# Fitting a helical minibinder to an actinomycete thioesterase

This site on an actinomycete thioesterase poses a mixed chemical problem. Nonpolar side chains on strands and loops lie among serines, arginines and a glutamate, so a binder has to cover greasy surface while satisfying the polar groups beside it. Structures and outcomes here are computed, not measured, and every verdict on binding is a prediction from a modelled interface.

Target sequence: MSDLERDLYPHWVSVPTRWSDNDQFGHVNNAVHYSVMDTTINNWLKAHDFDVAQGGDTINLIPETGCRYLAEMSYPDVFEVGLRALSVGRSSVRWECALVRASDGELVALATSAHVFVDAVTRRPSAVPQALRASLEELVTGPIS

Starting binder, 63 residues: SYRDYITEEDANIIVEFVKADGYEEKEEKIDQAILYLKAGGLAYLSAEELREIAEELYEKMQQ

In silico complex, binder last:
């Protein structure tokens, strides 16, 4: 992954693989990529004072996810995970994670998730909390060039 | 028809949020409408059914 492509992702974390992540063919199971992305997004949200587990009037639902698998990943190795927002709507966020293999810097996956913020009781769209919106806007970057 | 699945009030709310999202292109607006339909409890519908409803909501946006 080039330095310019890496700069599109304002937030980076390291997520080590586990022995159990490999399937019997010696490659990380696709469910792991989702778990890595979901944890990265939710840890970021919690760090910015949005945690569904704490309760509240607004929750986020996840109606869509996707993943483009570009190279193999295997234990032992580390995911370097870049996080950005592709867009922030009034009640929605479209996330993207770049999953990079730490051993050689190769992009192994582009994972996406769409979150919708809703009223916890009615499930109607509800505006992204204003304090969170300011932080989300710092994650918005242009397309990969 | 979207009226088989959502109330007029819910349709108007989705239209308002898609407009507020600020996307310019038709396909982006349809994608946002589908997102809101799924979040509102219609994730069990097929992609074709969701798109048909979202296209009706898009036409509603034009009125």

The binder's first helix runs along the target loops carrying Arg90, Ser91, Arg124 and Pro125. Its second helix crosses target Pro63, Glu64, Ser92, Arg94 and Val116, while the third stays clear. Each mutant is built on, and compared with, the best design so far, the current lead.

## 1. A39Y

A39Y is strongly disfavored by the calculation. Binder Ala39 rests against target Val116, and with tyrosine there the model finds no reliable binding mode. The ring probably needs more room than this spot offers. The starting design remains the current lead.

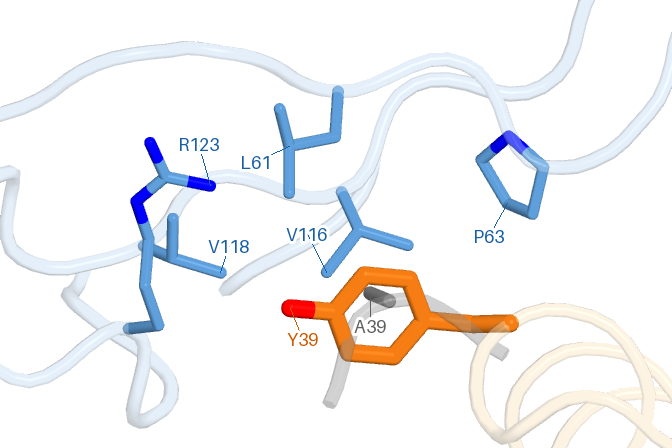
A39Y near target Leu61, Pro63 and Val116, with the old side chain gray, the new one orange and target residues blue. In every panel, a dashed line is a polar contact in that particular model; the text follows the consensus of the predictions, so the two can differ.

## 2. F17I+L35I+K38R

With F17I+L35I+K38R, the predicted effect is essentially neutral. Binder Ile17 keeps target Pro125 but gives up the phenylalanine's contacts with Arg90, Ser91 and Ser126. Binder Ile35 trades target Ala114 for Arg94, and binder Arg38 preserves the salt bridge to target Glu64. Binder Tyr36 still touches target Ser91 but loses its hydrogen bond. Gains and losses may cancel, and nothing is carried forward.

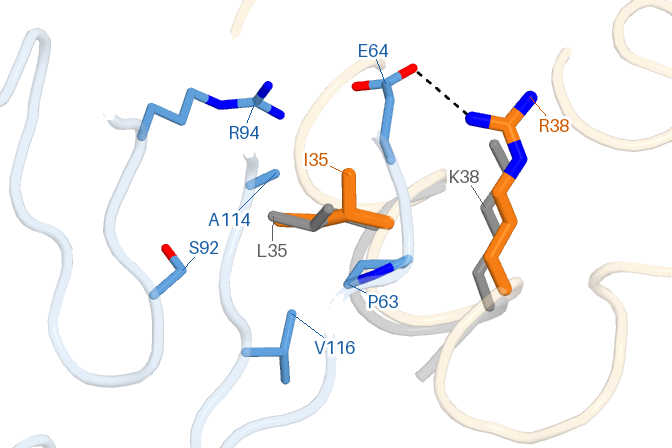
L35I and K38R beside target Pro63, Glu64, Arg94 and Val116.

## 3. I14Y

I14Y improves the modelled interface. Binder Ile14 has no lasting contact with the target, whereas the longer tyrosine reaches target Pro125. Aromatic rings sit well against proline, which likely accounts for the gain. This mutant becomes the current lead.

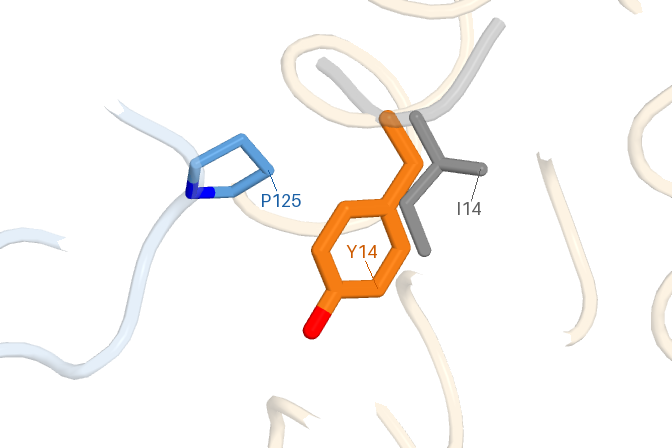
I14Y beside target Pro125.

## 4. F17H

F17H leaves the modelled interface about as good as before. Like phenylalanine, binder His17 lies against target Arg90, Pro125 and Ser126, and it adds hydrogen bonds to Ser91 and the Pro125 backbone. Those bonds may only repay the cost of taking a polar ring out of water. The current lead keeps Phe17.

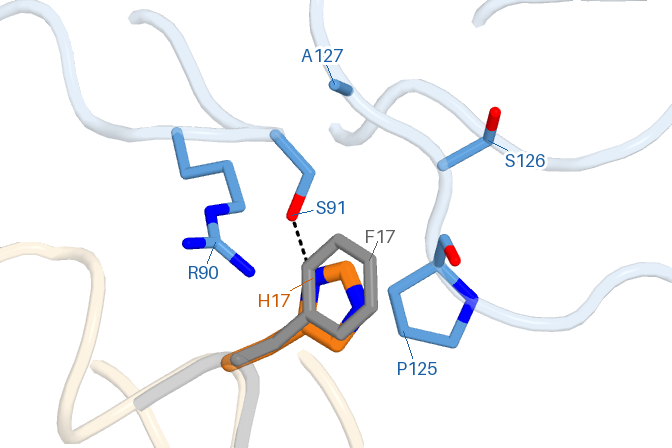
F17H among target Arg90, Ser91, Pro125 and Ser126.

## 5. E9L+D10Y+K38I+A39P

E9L+D10Y+K38I+A39P is computed to be highly unfavorable, and no dependable complex emerges. The changes remove the salt bridges from binder Glu9 and Asp10 to target Arg124, and from binder Lys38 to target Glu64. They also put a proline, which lacks a backbone amide hydrogen, into the second helix. Any of these could be responsible, and the set is dropped.

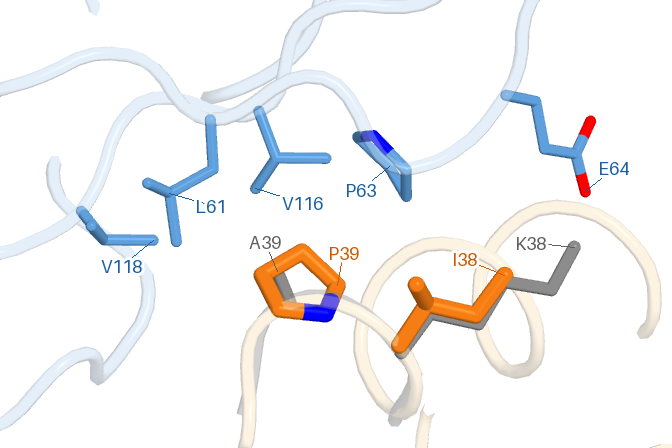
K38I and A39P laid onto the earlier design's pose, near target Pro63, Glu64 and Val116.

## 6. I13N+F17M+L35N

The modelled interface deteriorates sharply with I13N+F17M+L35N, leaving the binder's placement uncertain. In the current lead, binder Ile13 leans on target Arg124, Phe17 covers Pro125 and its neighbors, and Leu35 spans Pro63, Ala114 and Val116. Asparagine is a poor substitute against nonpolar surface, and methionine lacks the flat ring. Lost hydrophobic packing is a plausible cause, though no single change can be blamed. None is kept.

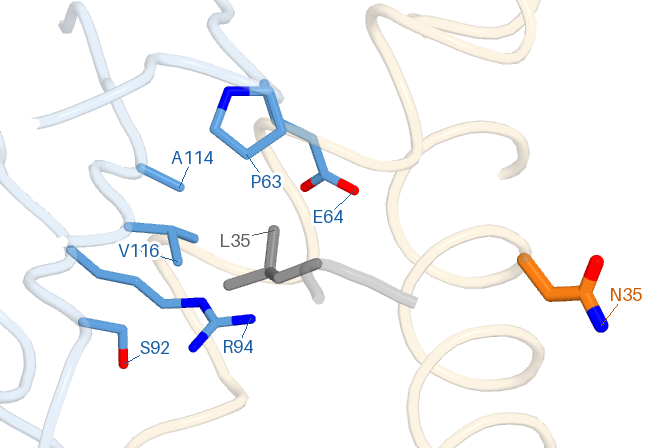
L35N laid onto the earlier design's pose, near target Pro63, Ala114 and Val116.

## 7. E16S+F17H+L35I

E16S+F17H+L35I is favored by the calculation. Binder Ser16 hydrogen-bonds to target Arg90, where the glutamate had no stable partner. Binder His17 bonds to target Ser91 while resting on Arg90 and Pro125, and binder Ile35 retains target Pro63, Glu64 and Val116 but leaves Arg94 and Ala114.

F17H was neutral alone and L35I belonged to a neutral set, so it is tempting to credit the serine, but no mutant isolates it. All three changes enter the current lead.

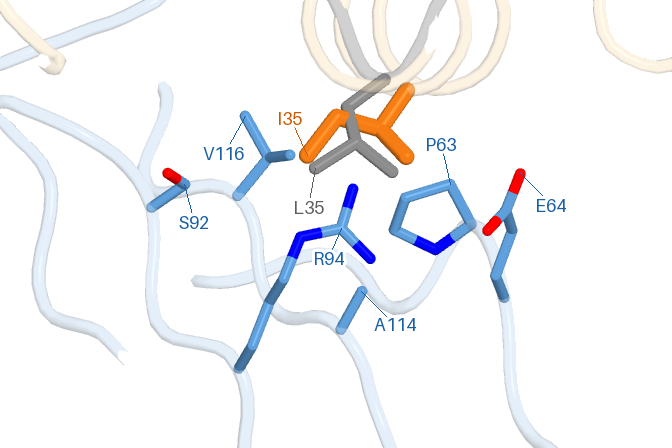
L35I among target Pro63, Glu64, Arg94, Ala114 and Val116.

## 8. I13K+A20S+D21I+Y23F

I13K+A20S+D21I+Y23F is expected to hurt badly, with no convincing docked arrangement. Binder Lys13 brings positive charge to where isoleucine met target Arg124 and Pro125, and binder Ser20 replaces an alanine touching target Arg90. Binder Ile21 and Phe23 cannot make the side-chain hydrogen bonds that went to the target's Arg90 backbone and Ser87. Repulsion and lost bonds may both contribute, and the current lead stands.

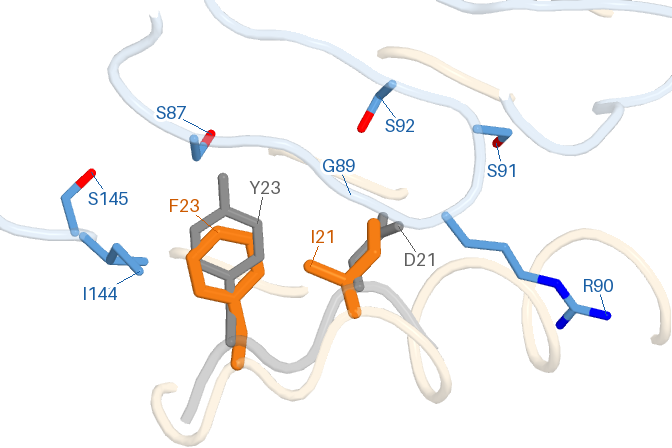
Y23F and D21I laid onto the earlier design's pose, near target Ser87, Gly89 and Arg90.

## 9. E27D+R51K+M61L

For E27D+R51K+M61L, the calculation shows no real preference. None of these binder positions engages the target consistently, before or after, and each change preserves charge or hydrophobic character. The mutant is not adopted.

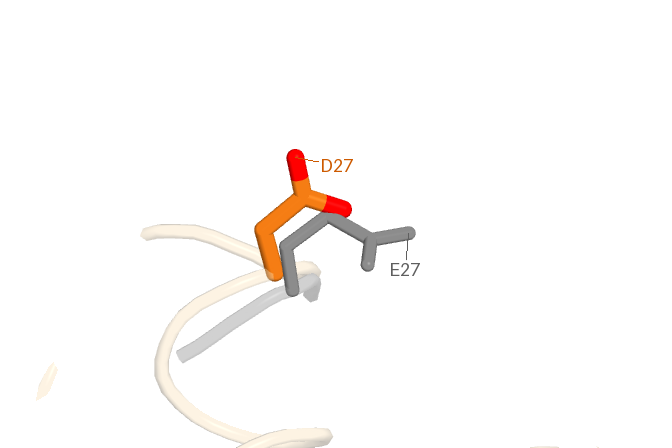
E27D, with no target residue close enough to draw.

## 10. S16T+H17F+Y23K+Y36N

The predicted effect of S16T+H17F+Y23K+Y36N is strongly negative, and the model cannot place the binder with confidence. Binder Tyr36 normally hydrogen-bonds to target Ser91 while covering Val116 and Pro125, a span too long for asparagine. The other changes disturb bonds to target Arg90, Ser91 and Ser87. Since Phe17 served in earlier leads, losing Tyr36 is a likelier culprit, although it is not tested alone. The set is discarded.

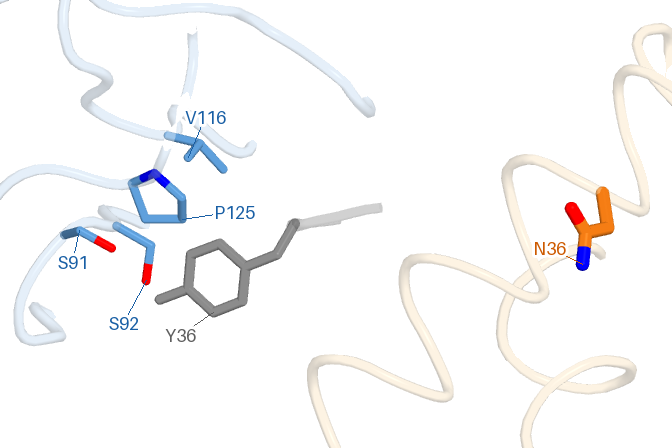
Y36N laid onto the earlier design's pose, near target Ser91, Ser92, Val116 and Pro125.

## 11. I34T

I34T is strongly disfavored by the calculation and yields no trustworthy complex. Binder Ile34 only grazes target Glu64, so the contacts do not explain an effect this large. The current lead keeps its isoleucine.

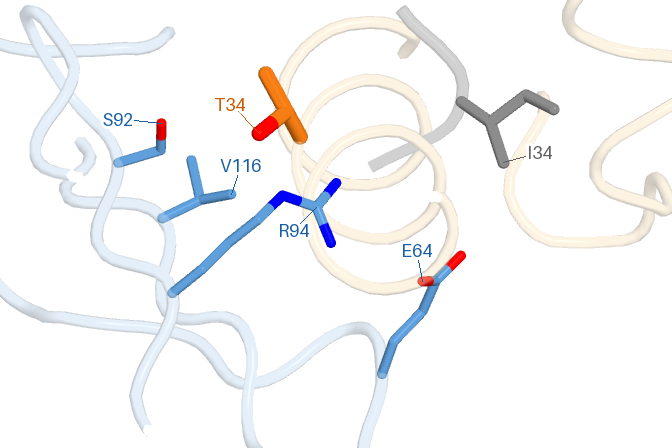
I34T laid onto the earlier design's pose, near target Glu64 and Arg94.

## 12. E9H+I13Y+S16I+K38H

With E9H+I13Y+S16I+K38H, the modelled interface deteriorates severely and the binding mode becomes uncertain. Histidine is mostly uncharged at neutral pH, so it is unlikely to sustain the salt bridges from binder Glu9 to target Arg124 or binder Lys38 to target Glu64. Binder Ile16 lacks the hydroxyl that met target Arg90, and Tyr13 adds bulk where isoleucine touched target Arg124 and Pro125. These effects cannot be separated, and nothing is retained.

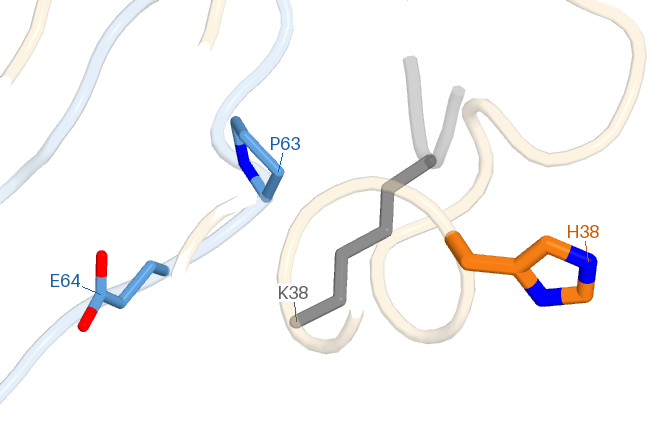
K38H beside target Pro63 and Glu64.

## 13. A20D+E24D+I34T

A20D+E24D+I34T is computed to be very unfavorable, again without a reliable placement. Binder Ala20 touches target Arg90, which would seem a reasonable neighbor for aspartate. Binder Glu24 has no regular partner, and Ile34 hardly reaches the target. The contacts offer little explanation, though I34T also fared poorly alone. The current lead is unchanged.

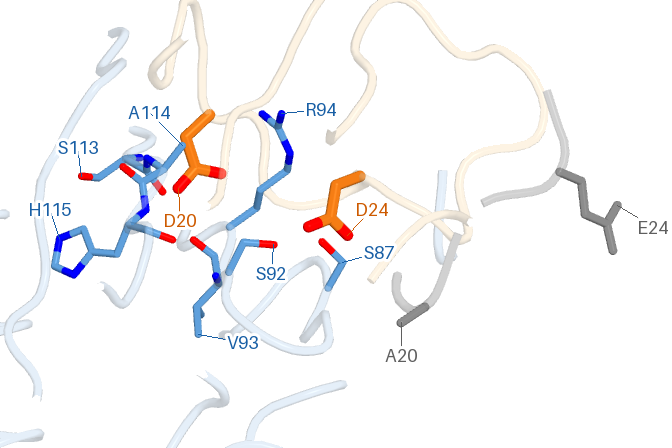
E24D and A20D laid onto the earlier design's pose, with target Ser87, Ser92 and Arg94 among the residues drawn.

## 14. A20D+K29A+I34T+R51K

A20D+K29A+I34T+R51K is expected to help. Binder Asp20 keeps the alanine's contact with target Arg90 and adds a salt bridge. Binder positions 29 and 51 remain off the interface, and Thr34 just brushes target Glu64. Elsewhere, binder Lys38 gains packing against Glu64, while binder Tyr23 loses its hydrogen bond to target Ser87.

The salt bridge is an appealing explanation, but A20D and I34T both appeared in the previous, much poorer mutant. Their effects seem to depend on the surrounding sequence, or else the prediction is fragile here. All four changes pass into the current lead.

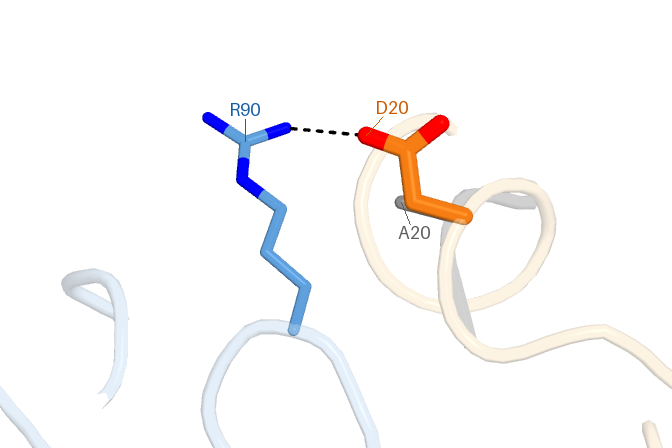
A20D beside target Arg90.

## 15. E9R

E9R has a large negative predicted effect. Binder Glu9 forms a salt bridge with target Arg124, and arginine puts a positive charge against it instead. The binder shifts, losing its Ser16 and Tyr36 hydrogen bonds to target Arg90 and Ser92, as well as the Ile35 contact with target Glu64. Replacing attraction with repulsion probably unsettles the whole interface, and Glu9 stays.

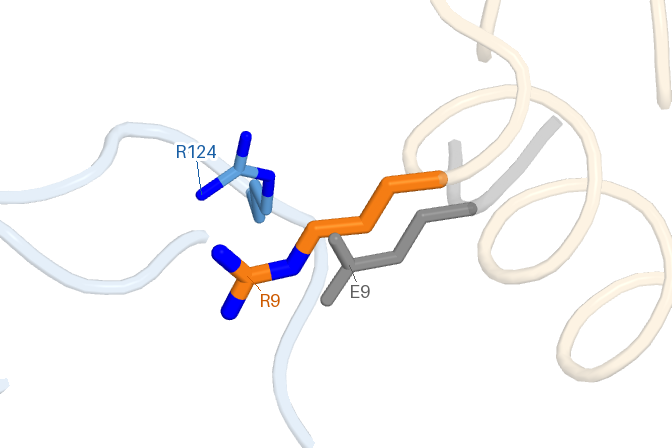
E9R beside target Arg124.

## 16. N12D+E24D+E55K

N12D+E24D+E55K is heavily disfavored by the calculation. None of these binder residues holds a contact with the target in either design. Binder Asp21 and Tyr23 gain hydrogen bonds to target Ser92 and Ser87, while Tyr36 loses its bond to Ser92, which hardly explains so large a drop. The mutant is set aside.

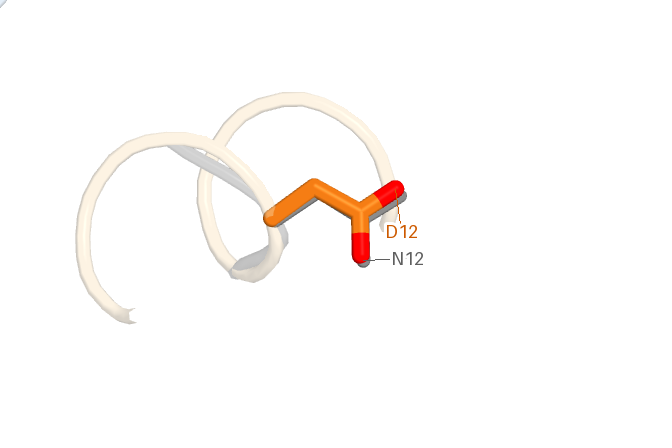
N12D, with no target residue close enough to draw.

## The final design

The best design is mutant 14, which carries I14Y+E16S+F17H+A20D+K29A+I34T+L35I+R51K relative to the start. Its interface is modelled with confidence and is predicted to be far better than the original.

Final sequence: SYRDYITEEDANIYVSHVKDDGYEEKEEAIDQATIYLKAGGLAYLSAEELKEIAEELYEKMQQ

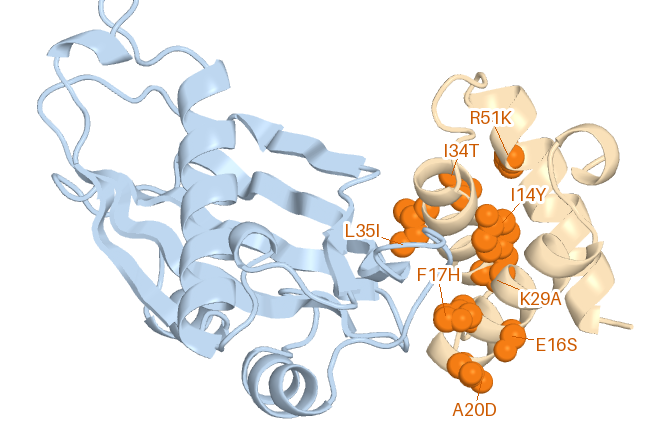
The final complex, with the target pale blue, the binder pale orange and side chains that differ from the start as orange spheres.

## What this target wants

The predictions favor nonpolar packing bordered by complementary charges. On the binder's first helix, that means acids at 9 and 10 facing target Arg124, with Ile13 and an aromatic ring at 14 against target Pro125. Position 17 accepts phenylalanine or histidine. Binder Ser16, Asp20 and Asp21 gather around target Arg90, though none is tested alone.

On the second helix, the favored designs keep Gln32 bonded to target Ser92 and Arg94, leucine or isoleucine at 35 over Pro63 and Val116, and Tyr36 reaching from Ser91 to Val116 and Pro125. They also have a positive side chain at 38 for target Glu64 and a small one at 39 against Val116.

The clearest things to avoid are positive charge at binder position 9 and a bulky ring at 39. Combinations that strip away salt bridges or put asparagine at 13, 35 or 36 are also disfavored. Even changes with little or no target contact can swing the prediction, so each needs checking in the sequence that will carry it.